Design review of a minibinder against a Pseudonocardia thermophila DUF6314 protein

The site on the DUF6314 domain-containing protein from Pseudonocardia thermophila posed a problem of mixed chemistry. Its strands and adjoining loops placed aromatic and aliphatic side chains among charged and hydrogen-bonding groups, so a binder had to cover nonpolar surface without leaving polar atoms buried and unpaired.

Target sequence: MLSMAAEVSHAARRAFAGLAGDWHLTRTFEPGIGTFTGTATFSPVADDVLHYREEGELQLTDGHRGQAWREYDYRLVGDEIHICFAGTANAGKLLHRLRPGDGATTDVHLCVADTYTGHYDLSALPDRFVVEMDVHGPKKAYSSRTVFTR

Starting design, a helical minibinder of 69 residues: MKEVSEKLLKKMKKVFSGDEKKKIQFIVILEDMTKESLKKFKEVISSYFIDISSDEAEEIIDEYIEELE

The two are predicted to dock like this:
């Protein structure tokens, strides 16, 4: 009989392993801003680190199409997955903590006066997952929904 | 479209704190978009540049738009 603590620890390891590899993604920005369609790769760079890179085409509702990309490092830390910024200025700084053993995960990141609330549904790994981001601050309010498939 | 001016490149050096990959990404976006597209992109700039000041990034976009006029 597995304990609750053992089940949560296994859930994070399973989710981390299930993220690895190549994905197609579509992201919609609301209200009426645009979409992003592209690919993402989670590349193993250590036993407990996946480097995330997405790249593709941003289409704005005025008809513009242009290339965009972004990167993160996903770190397996105990029963959690830590999504951290990649790059030199803020490398390793935490964006969100995921707790896959709790089911869908929500976490909040504060950058200056802007709040980034992420909702992560990893329940359909390794085939599919969904990320929703709500961004609110004094001068901005938008949301996005990203569906990853393979 | 129009190349980013030397004045704006100097501002970007401060904003991106030496992160050359992110700075290059920002330049590519600016030079690839029209004035109207850049106004709309400002609404979601933080989705691609969460780890820098969105106010500073938006100011650079505004100045670039002025240079297009």

All structures and binding outcomes here were computed, and none was measured. Each step was made on, and compared with, the best design up to that point, called the reference.

Step 1 introduced E36L and S37D in the binder's helix 3 and was predicted to impair binding. Ser37 had hydrogen-bonded to target Asp62 through both backbone and side chain while resting against target His64, and Glu36 had only grazed the same aspartate. The variant could not be placed reliably. A carboxylate at position 37 would probably repel the group that serine had bonded to, although the leucine may also have contributed.

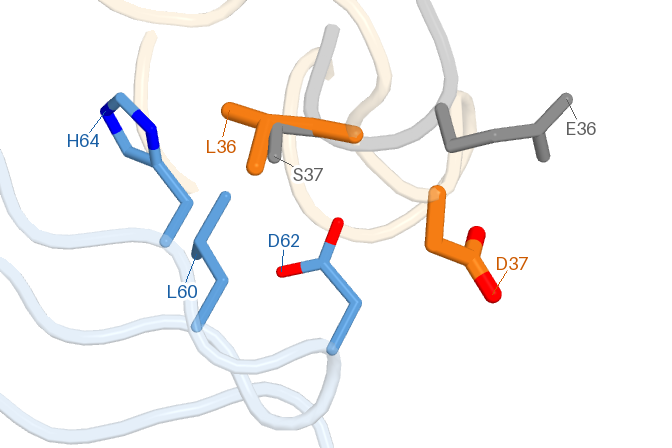
S37D and E36L laid onto the earlier pose near target Leu60, Asp62 and His64, with old side chains gray, new ones orange and target residues blue. In every panel, a dashed line is a polar contact in that particular model; the text counts only contacts that most of the models share.

Step 2 paired S17T with S47N, a predicted loss. The binder's loop residue Ser17 had made only marginal contact with target Ala89. Ser47, in helix 3, was much more involved: it lay against target Phe29, bonded through its backbone to target Arg70 and Tyr142, and engaged that arginine with its hydroxyl. No dependable complex emerged. Asparagine is also polar, but its longer amide may not have fitted where serine did.

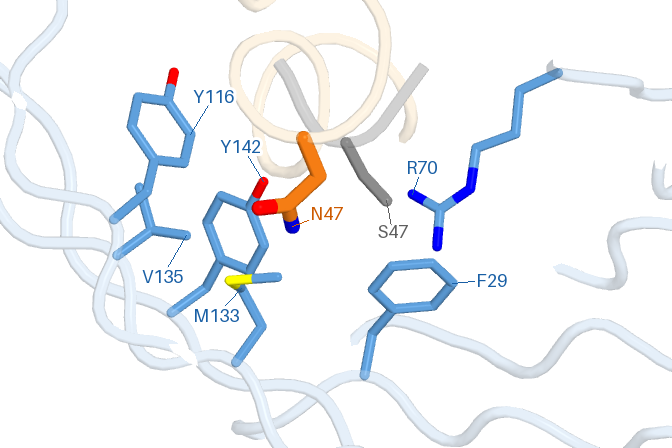
S47N laid onto the earlier pose among target Phe29, Arg70, Tyr116 and Tyr142.

In step 3, F41H and Y48M made the design less likely to bind, by the model. Both positions lay in helix 3, where Phe41 had covered target Leu58 and Tyr48 had leaned on target Phe29, Ala68 and Arg70. The new binding geometry was uncertain. Making one ring more polar and exchanging the other for a flexible chain plausibly eroded the packing against the target's strands.

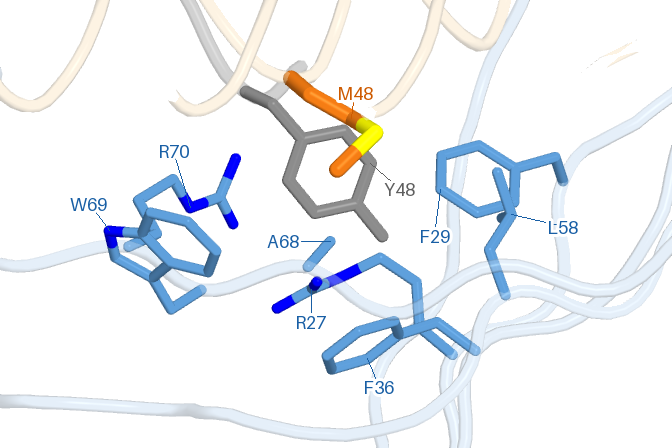
Y48M with target Phe29, Ala68, Trp69 and Arg70.

Step 4 changed two binder loop residues, D19N and D32G, and was expected to enhance affinity greatly. Asp19 had skimmed target Gly87, Thr88 and Ala89, and Asp32 the target stretch from His64 to Gln67. Their replacements stayed just as peripheral. New packing appeared elsewhere, with binder Lys22 meeting target Thr88, binder Ile29 meeting target Ala68, and binder Tyr48 meeting target Trp69.

Removing carboxylates from the rim may have lowered the cost of shedding water, and glycine's backbone freedom may have let the neighbouring helices settle closer. Neither mutation could be credited alone, and both were carried into the new reference.

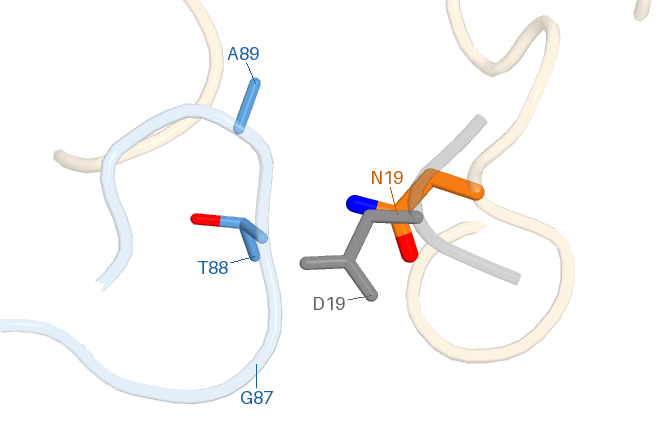
D19N beside target Gly87, Thr88 and Ala89.

Step 5, K22S with Y48F, was expected to reduce affinity. In helix 2, Lys22 had reached target Thr88, whereas the short serine held no lasting contact. Tyr48 had lain against target Ala68, Trp69 and Arg70; phenylalanine kept the alanine but traded the others for target Phe29 and Leu58. Without its hydroxyl, the ring apparently preferred more nonpolar neighbours. Either that shift or the missing lysine contact could have accounted for the result.

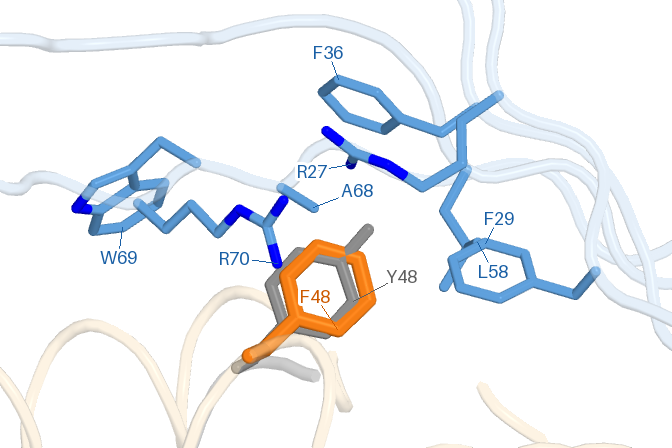
Y48F with target Phe29, Leu58, Ala68, Trp69 and Arg70.

Step 6 combined I24L and I50E and brought a large predicted loss. Ile24, in helix 2, had scarcely reached target Trp69. Ile50, in the loop after helix 3, had nestled against the rings of target Phe85 and Tyr116. The model found no convincing arrangement for the variant. Pressing a charged glutamate into this aromatic patch seemed a likelier cause than exchanging isoleucine for its isomer at the margin.

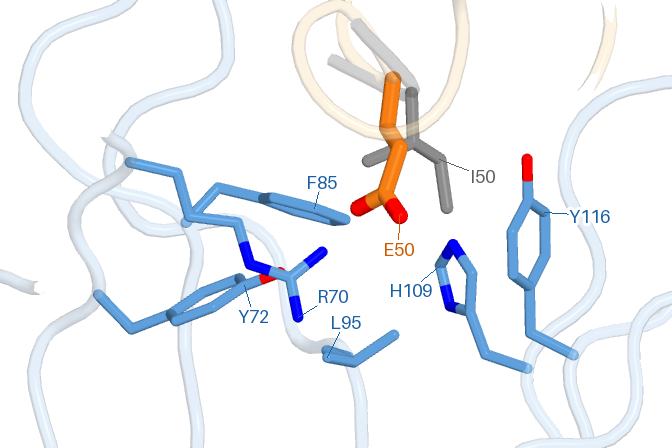
I50E with target Phe85, Leu95, His109 and Tyr116.

V28L and E43N, in step 7, were predicted to impair binding severely. Val28 of helix 2 had fitted against target Gln67 and Trp69, and Glu43 of helix 3 against target Ile33. How the variant would sit was unresolved. Leucine may have been too long for the space valine occupied, and asparagine offered less aliphatic chain than glutamate, but the contacts did not distinguish these explanations.

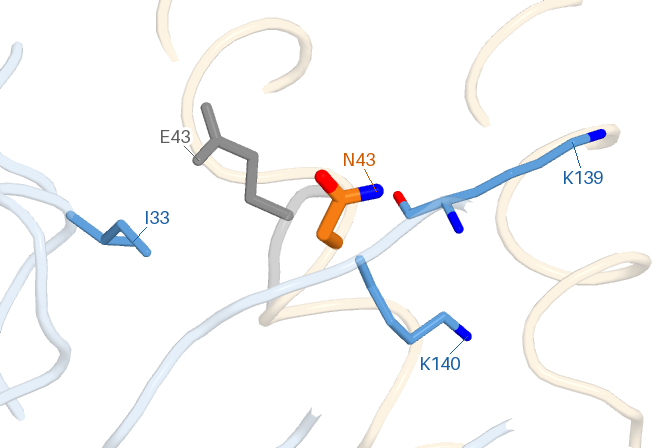
E43N laid onto the earlier pose near target Ile33, Lys139 and Lys140.

With M33R and S46E in step 8, the design was far less likely to bind, by the model. The binder's loop residue Met33 had rested on target Leu60 and His64, while Ser46 in helix 3 had hydrogen-bonded to target Tyr116 and Tyr142. No trustworthy placement was obtained. Each mutation put a charge where a neutral residue had fitted, and glutamate was probably too long to reproduce serine's bonds to the tyrosines.

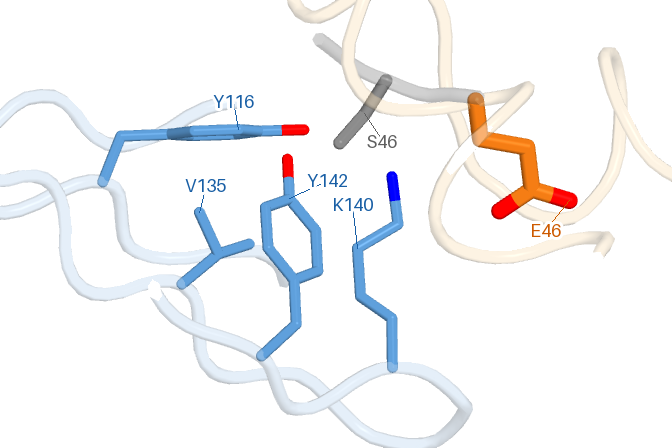
S46E with target Tyr116, Val135, Lys140 and Tyr142.

Step 9 tried N19Q and K40L, which were expected to reduce affinity sharply. Asn19 had only brushed target Gly87 and Thr88, and Lys40 in helix 3 had lain along target Ile33. The variant had no well-defined binding mode, and the old contacts did not explain why. Leucine would seem a natural partner for isoleucine, so a nonpolar neighbour alone proved a poor guide here.

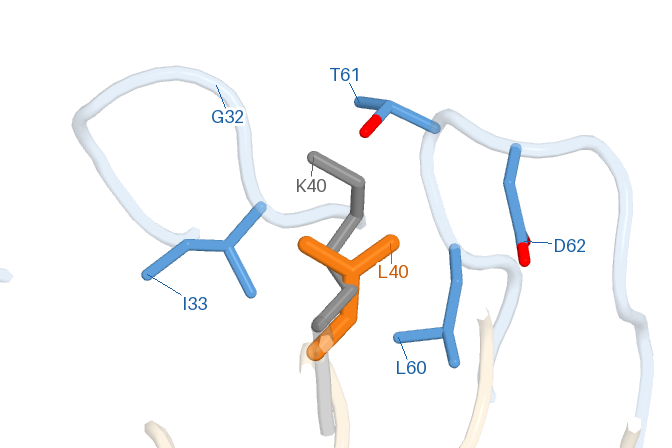
K40L with target Ile33, Leu60 and Asp62.

Step 10 made E43D and S47P in helix 3, for a large predicted loss. Glu43 had contacted target Ile33, and Ser47 had engaged target Phe29, Arg70 and Tyr142. The model could not settle on a complex. Proline lacks both the hydroxyl and the backbone amide hydrogen, so it would forfeit the side-chain bond to the arginine and might distort the helix. The shorter aspartate could have weakened packing as well.

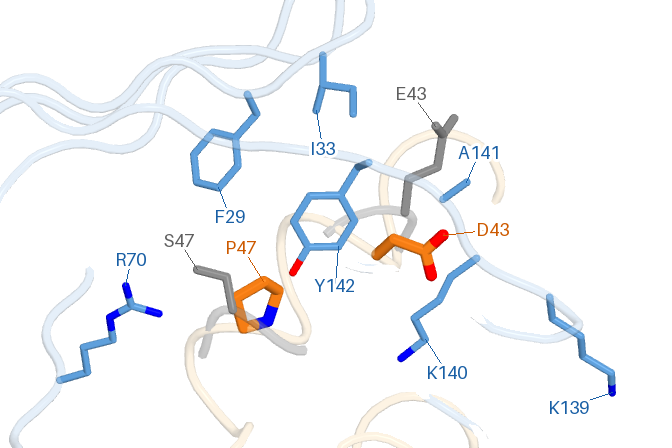
S47P and E43D with target Phe29, Ile33, Arg70 and Tyr142.

In step 11, E31D and V44Q were predicted to impair binding substantially. The binder's loop residue Glu31 had been at the fringe of target His64, whereas Val44 in helix 3 had sat among target Phe29, Ile33 and Tyr142. The variant's position on the target was unclear. A compact hydrocarbon suited that cluster, and the longer, polar glutamine probably did not.

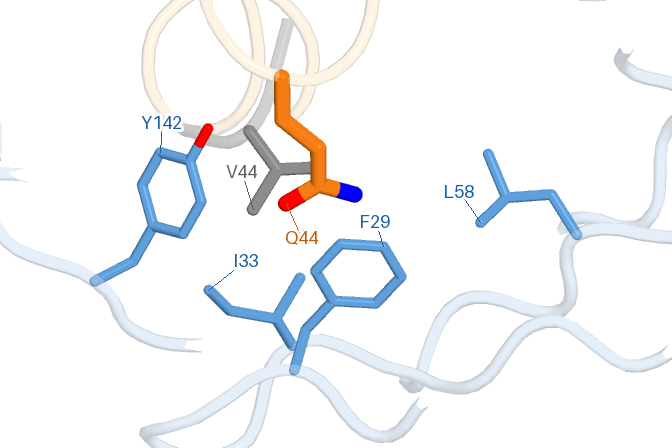
V44Q with target Phe29, Ile33, Leu58 and Tyr142.

Step 12 combined N19L and I50M and gave a predicted gain. Where Asn19 had hardly engaged the target loop, Leu19 packed against its Thr88 and Ala89. Met50 kept isoleucine's contacts with target Phe85 and Tyr116 and extended to target Leu95. Binder Asp51 stopped packing against target Asn90, though its backbone hydrogen bond to that residue remained.

Both mutations added nonpolar contact, with methionine's unbranched chain presumably supplying the extra reach, so either could have been responsible. This design became the reference, retaining Gly32.

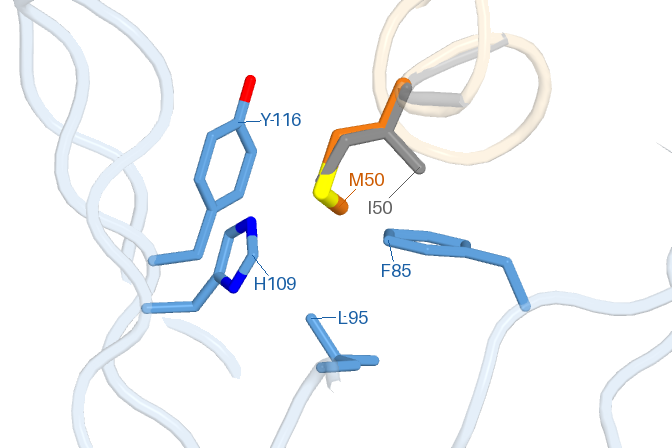
I50M with target Phe85, Leu95, His109 and Tyr116.

Step 13 joined the reversion L19N to F41H and was expected to reduce affinity greatly. Asn19 exchanged leucine's packing for a hydrogen bond to the backbone of target Gly87. His41 left target Leu58 for target Ile33 and Leu60 and bonded to target Asp62. Binder Gly32 gained a backbone bond to target His64, and binder Glu43 gained packing with target Lys140 and Tyr142. In helix 2, however, Val28 lost target Gln67 and Trp69, and Ile29 lost target Ala68.

The added hydrogen bonds apparently did not repay the lost packing. Asn19 had been tolerated in an earlier reference and His41 had appeared in step 3, which cast suspicion on the histidine without isolating it.

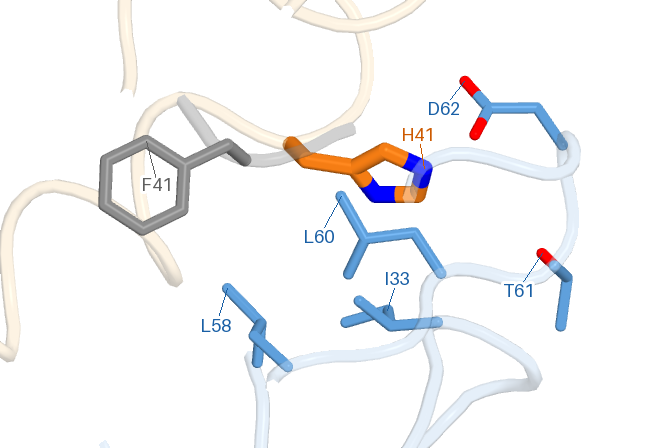
F41H with target Ile33, Leu58, Leu60 and Asp62.

M33R and A57I, in step 14, left the design much less likely to bind, by the model. Met33 had covered target Leu60 and His64, while Ala57 in helix 4 had no persistent target partner. The variant was not docked with any certainty. As in step 8, arginine may have been a poor match for the leucine surface, although a bulkier residue at 57 could also have disturbed the binder's own fold.

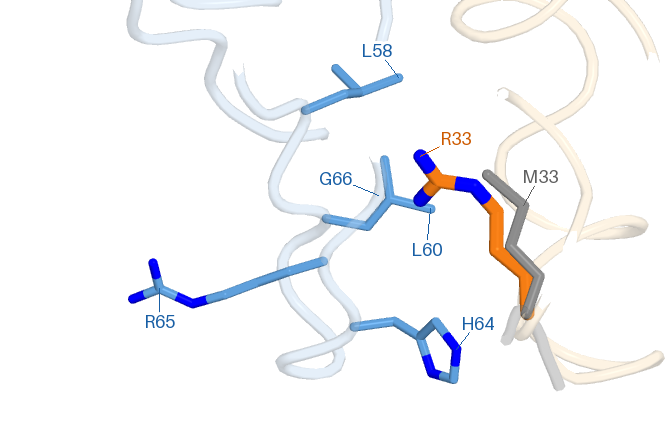
M33R with target Leu58, Leu60, His64 and Arg65.

Step 15, S47P with D51E, was a large predicted loss. Ser47 had still bonded to target Arg70 and Tyr142. The binder's loop residue Asp51 had touched target Phe85 and Thr88, its backbone bonding to target Asn90. No reliable interface was modelled. The proline shared with step 10 was the likelier cause, though lengthening the acidic side chain could not be assumed harmless.

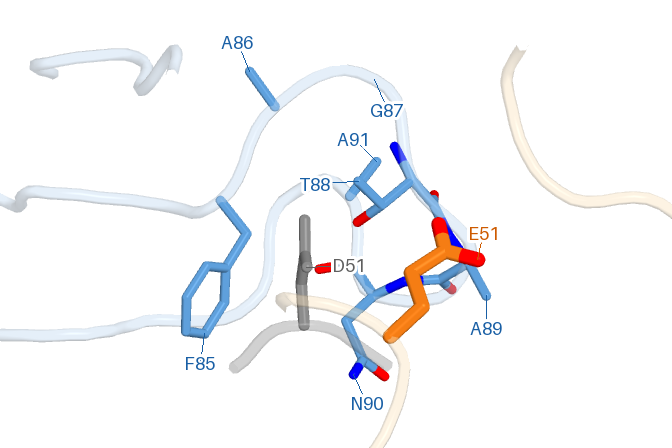
D51E laid onto the earlier pose near target Phe85, Thr88 and Asn90.

Step 16 put M33R together with Y48F and was predicted to impair binding heavily. The mutations altered both the methionine on target Leu60 and His64 and the tyrosine on target Ala68, Trp69 and Arg70, and the bound orientation became indeterminate. Each had accompanied a predicted loss before, which suggested that the original residues suited these patches better, but neither was tested alone.

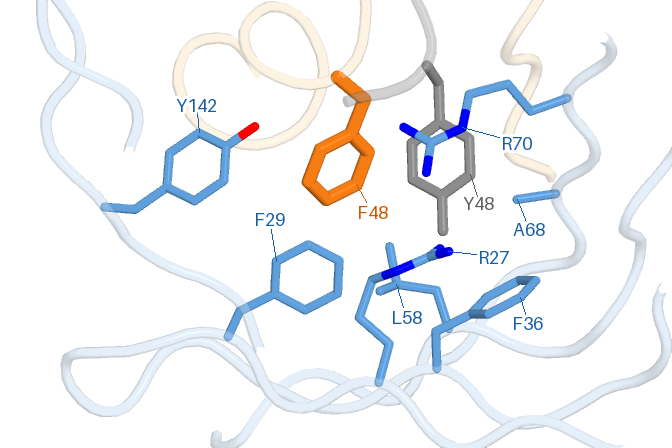
Y48F with target Phe29, Leu58, Ala68 and Arg70.

The best design overall came from step 12 and differed from the start by D19L, D32G and I50M. It was far more likely to bind than the starting design, by the model, and its interface was predicted with confidence.

Final sequence: MKEVSEKLLKKMKKVFSGLEKKKIQFIVILEGMTKESLKKFKEVISSYFMDISSDEAEEIIDEYIEELE

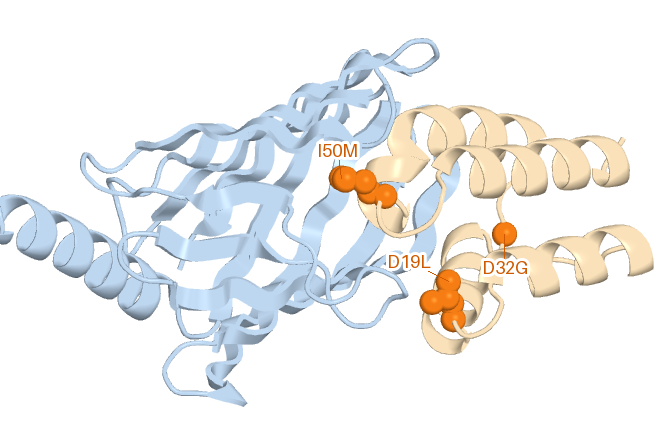
The whole final complex, with the target pale blue, the binder pale orange and the changes D19L, D32G and I50M as orange spheres.

The predictions favored a binder that laid helix 3 across the target's strands. Its nonpolar contacts included Phe41 on target Leu58 and compact Val44 among target Phe29, Ile33 and Tyr142, with Tyr48 against target Ala68, Trp69 and Arg70. Small hydroxyl side chains suited binder positions 46 and 47, facing target Tyr116, Tyr142 and Arg70, and position 37, facing target Asp62. Binder Gln25, Val28 and Ile29 held helix 2 against target residues 67 to 69, while binder Ser54 and Glu58 paired with target Lys140; of these, only Val28 was varied.

The predicted gains came from the binder's loops, where the favored combination was leucine at 19, glycine at 32 and methionine at 50, with Met33 retained. The predictions argued against new charges at binder positions 33, 37, 46 and 50, polar replacements at 41 and 44, asparagine or proline at 47, and methionine or phenylalanine at 48. Because every step changed two residues, these preferences remained inferences. Together they favored preserving the binding face of helix 3 and refining the loops with neutral or nonpolar residues.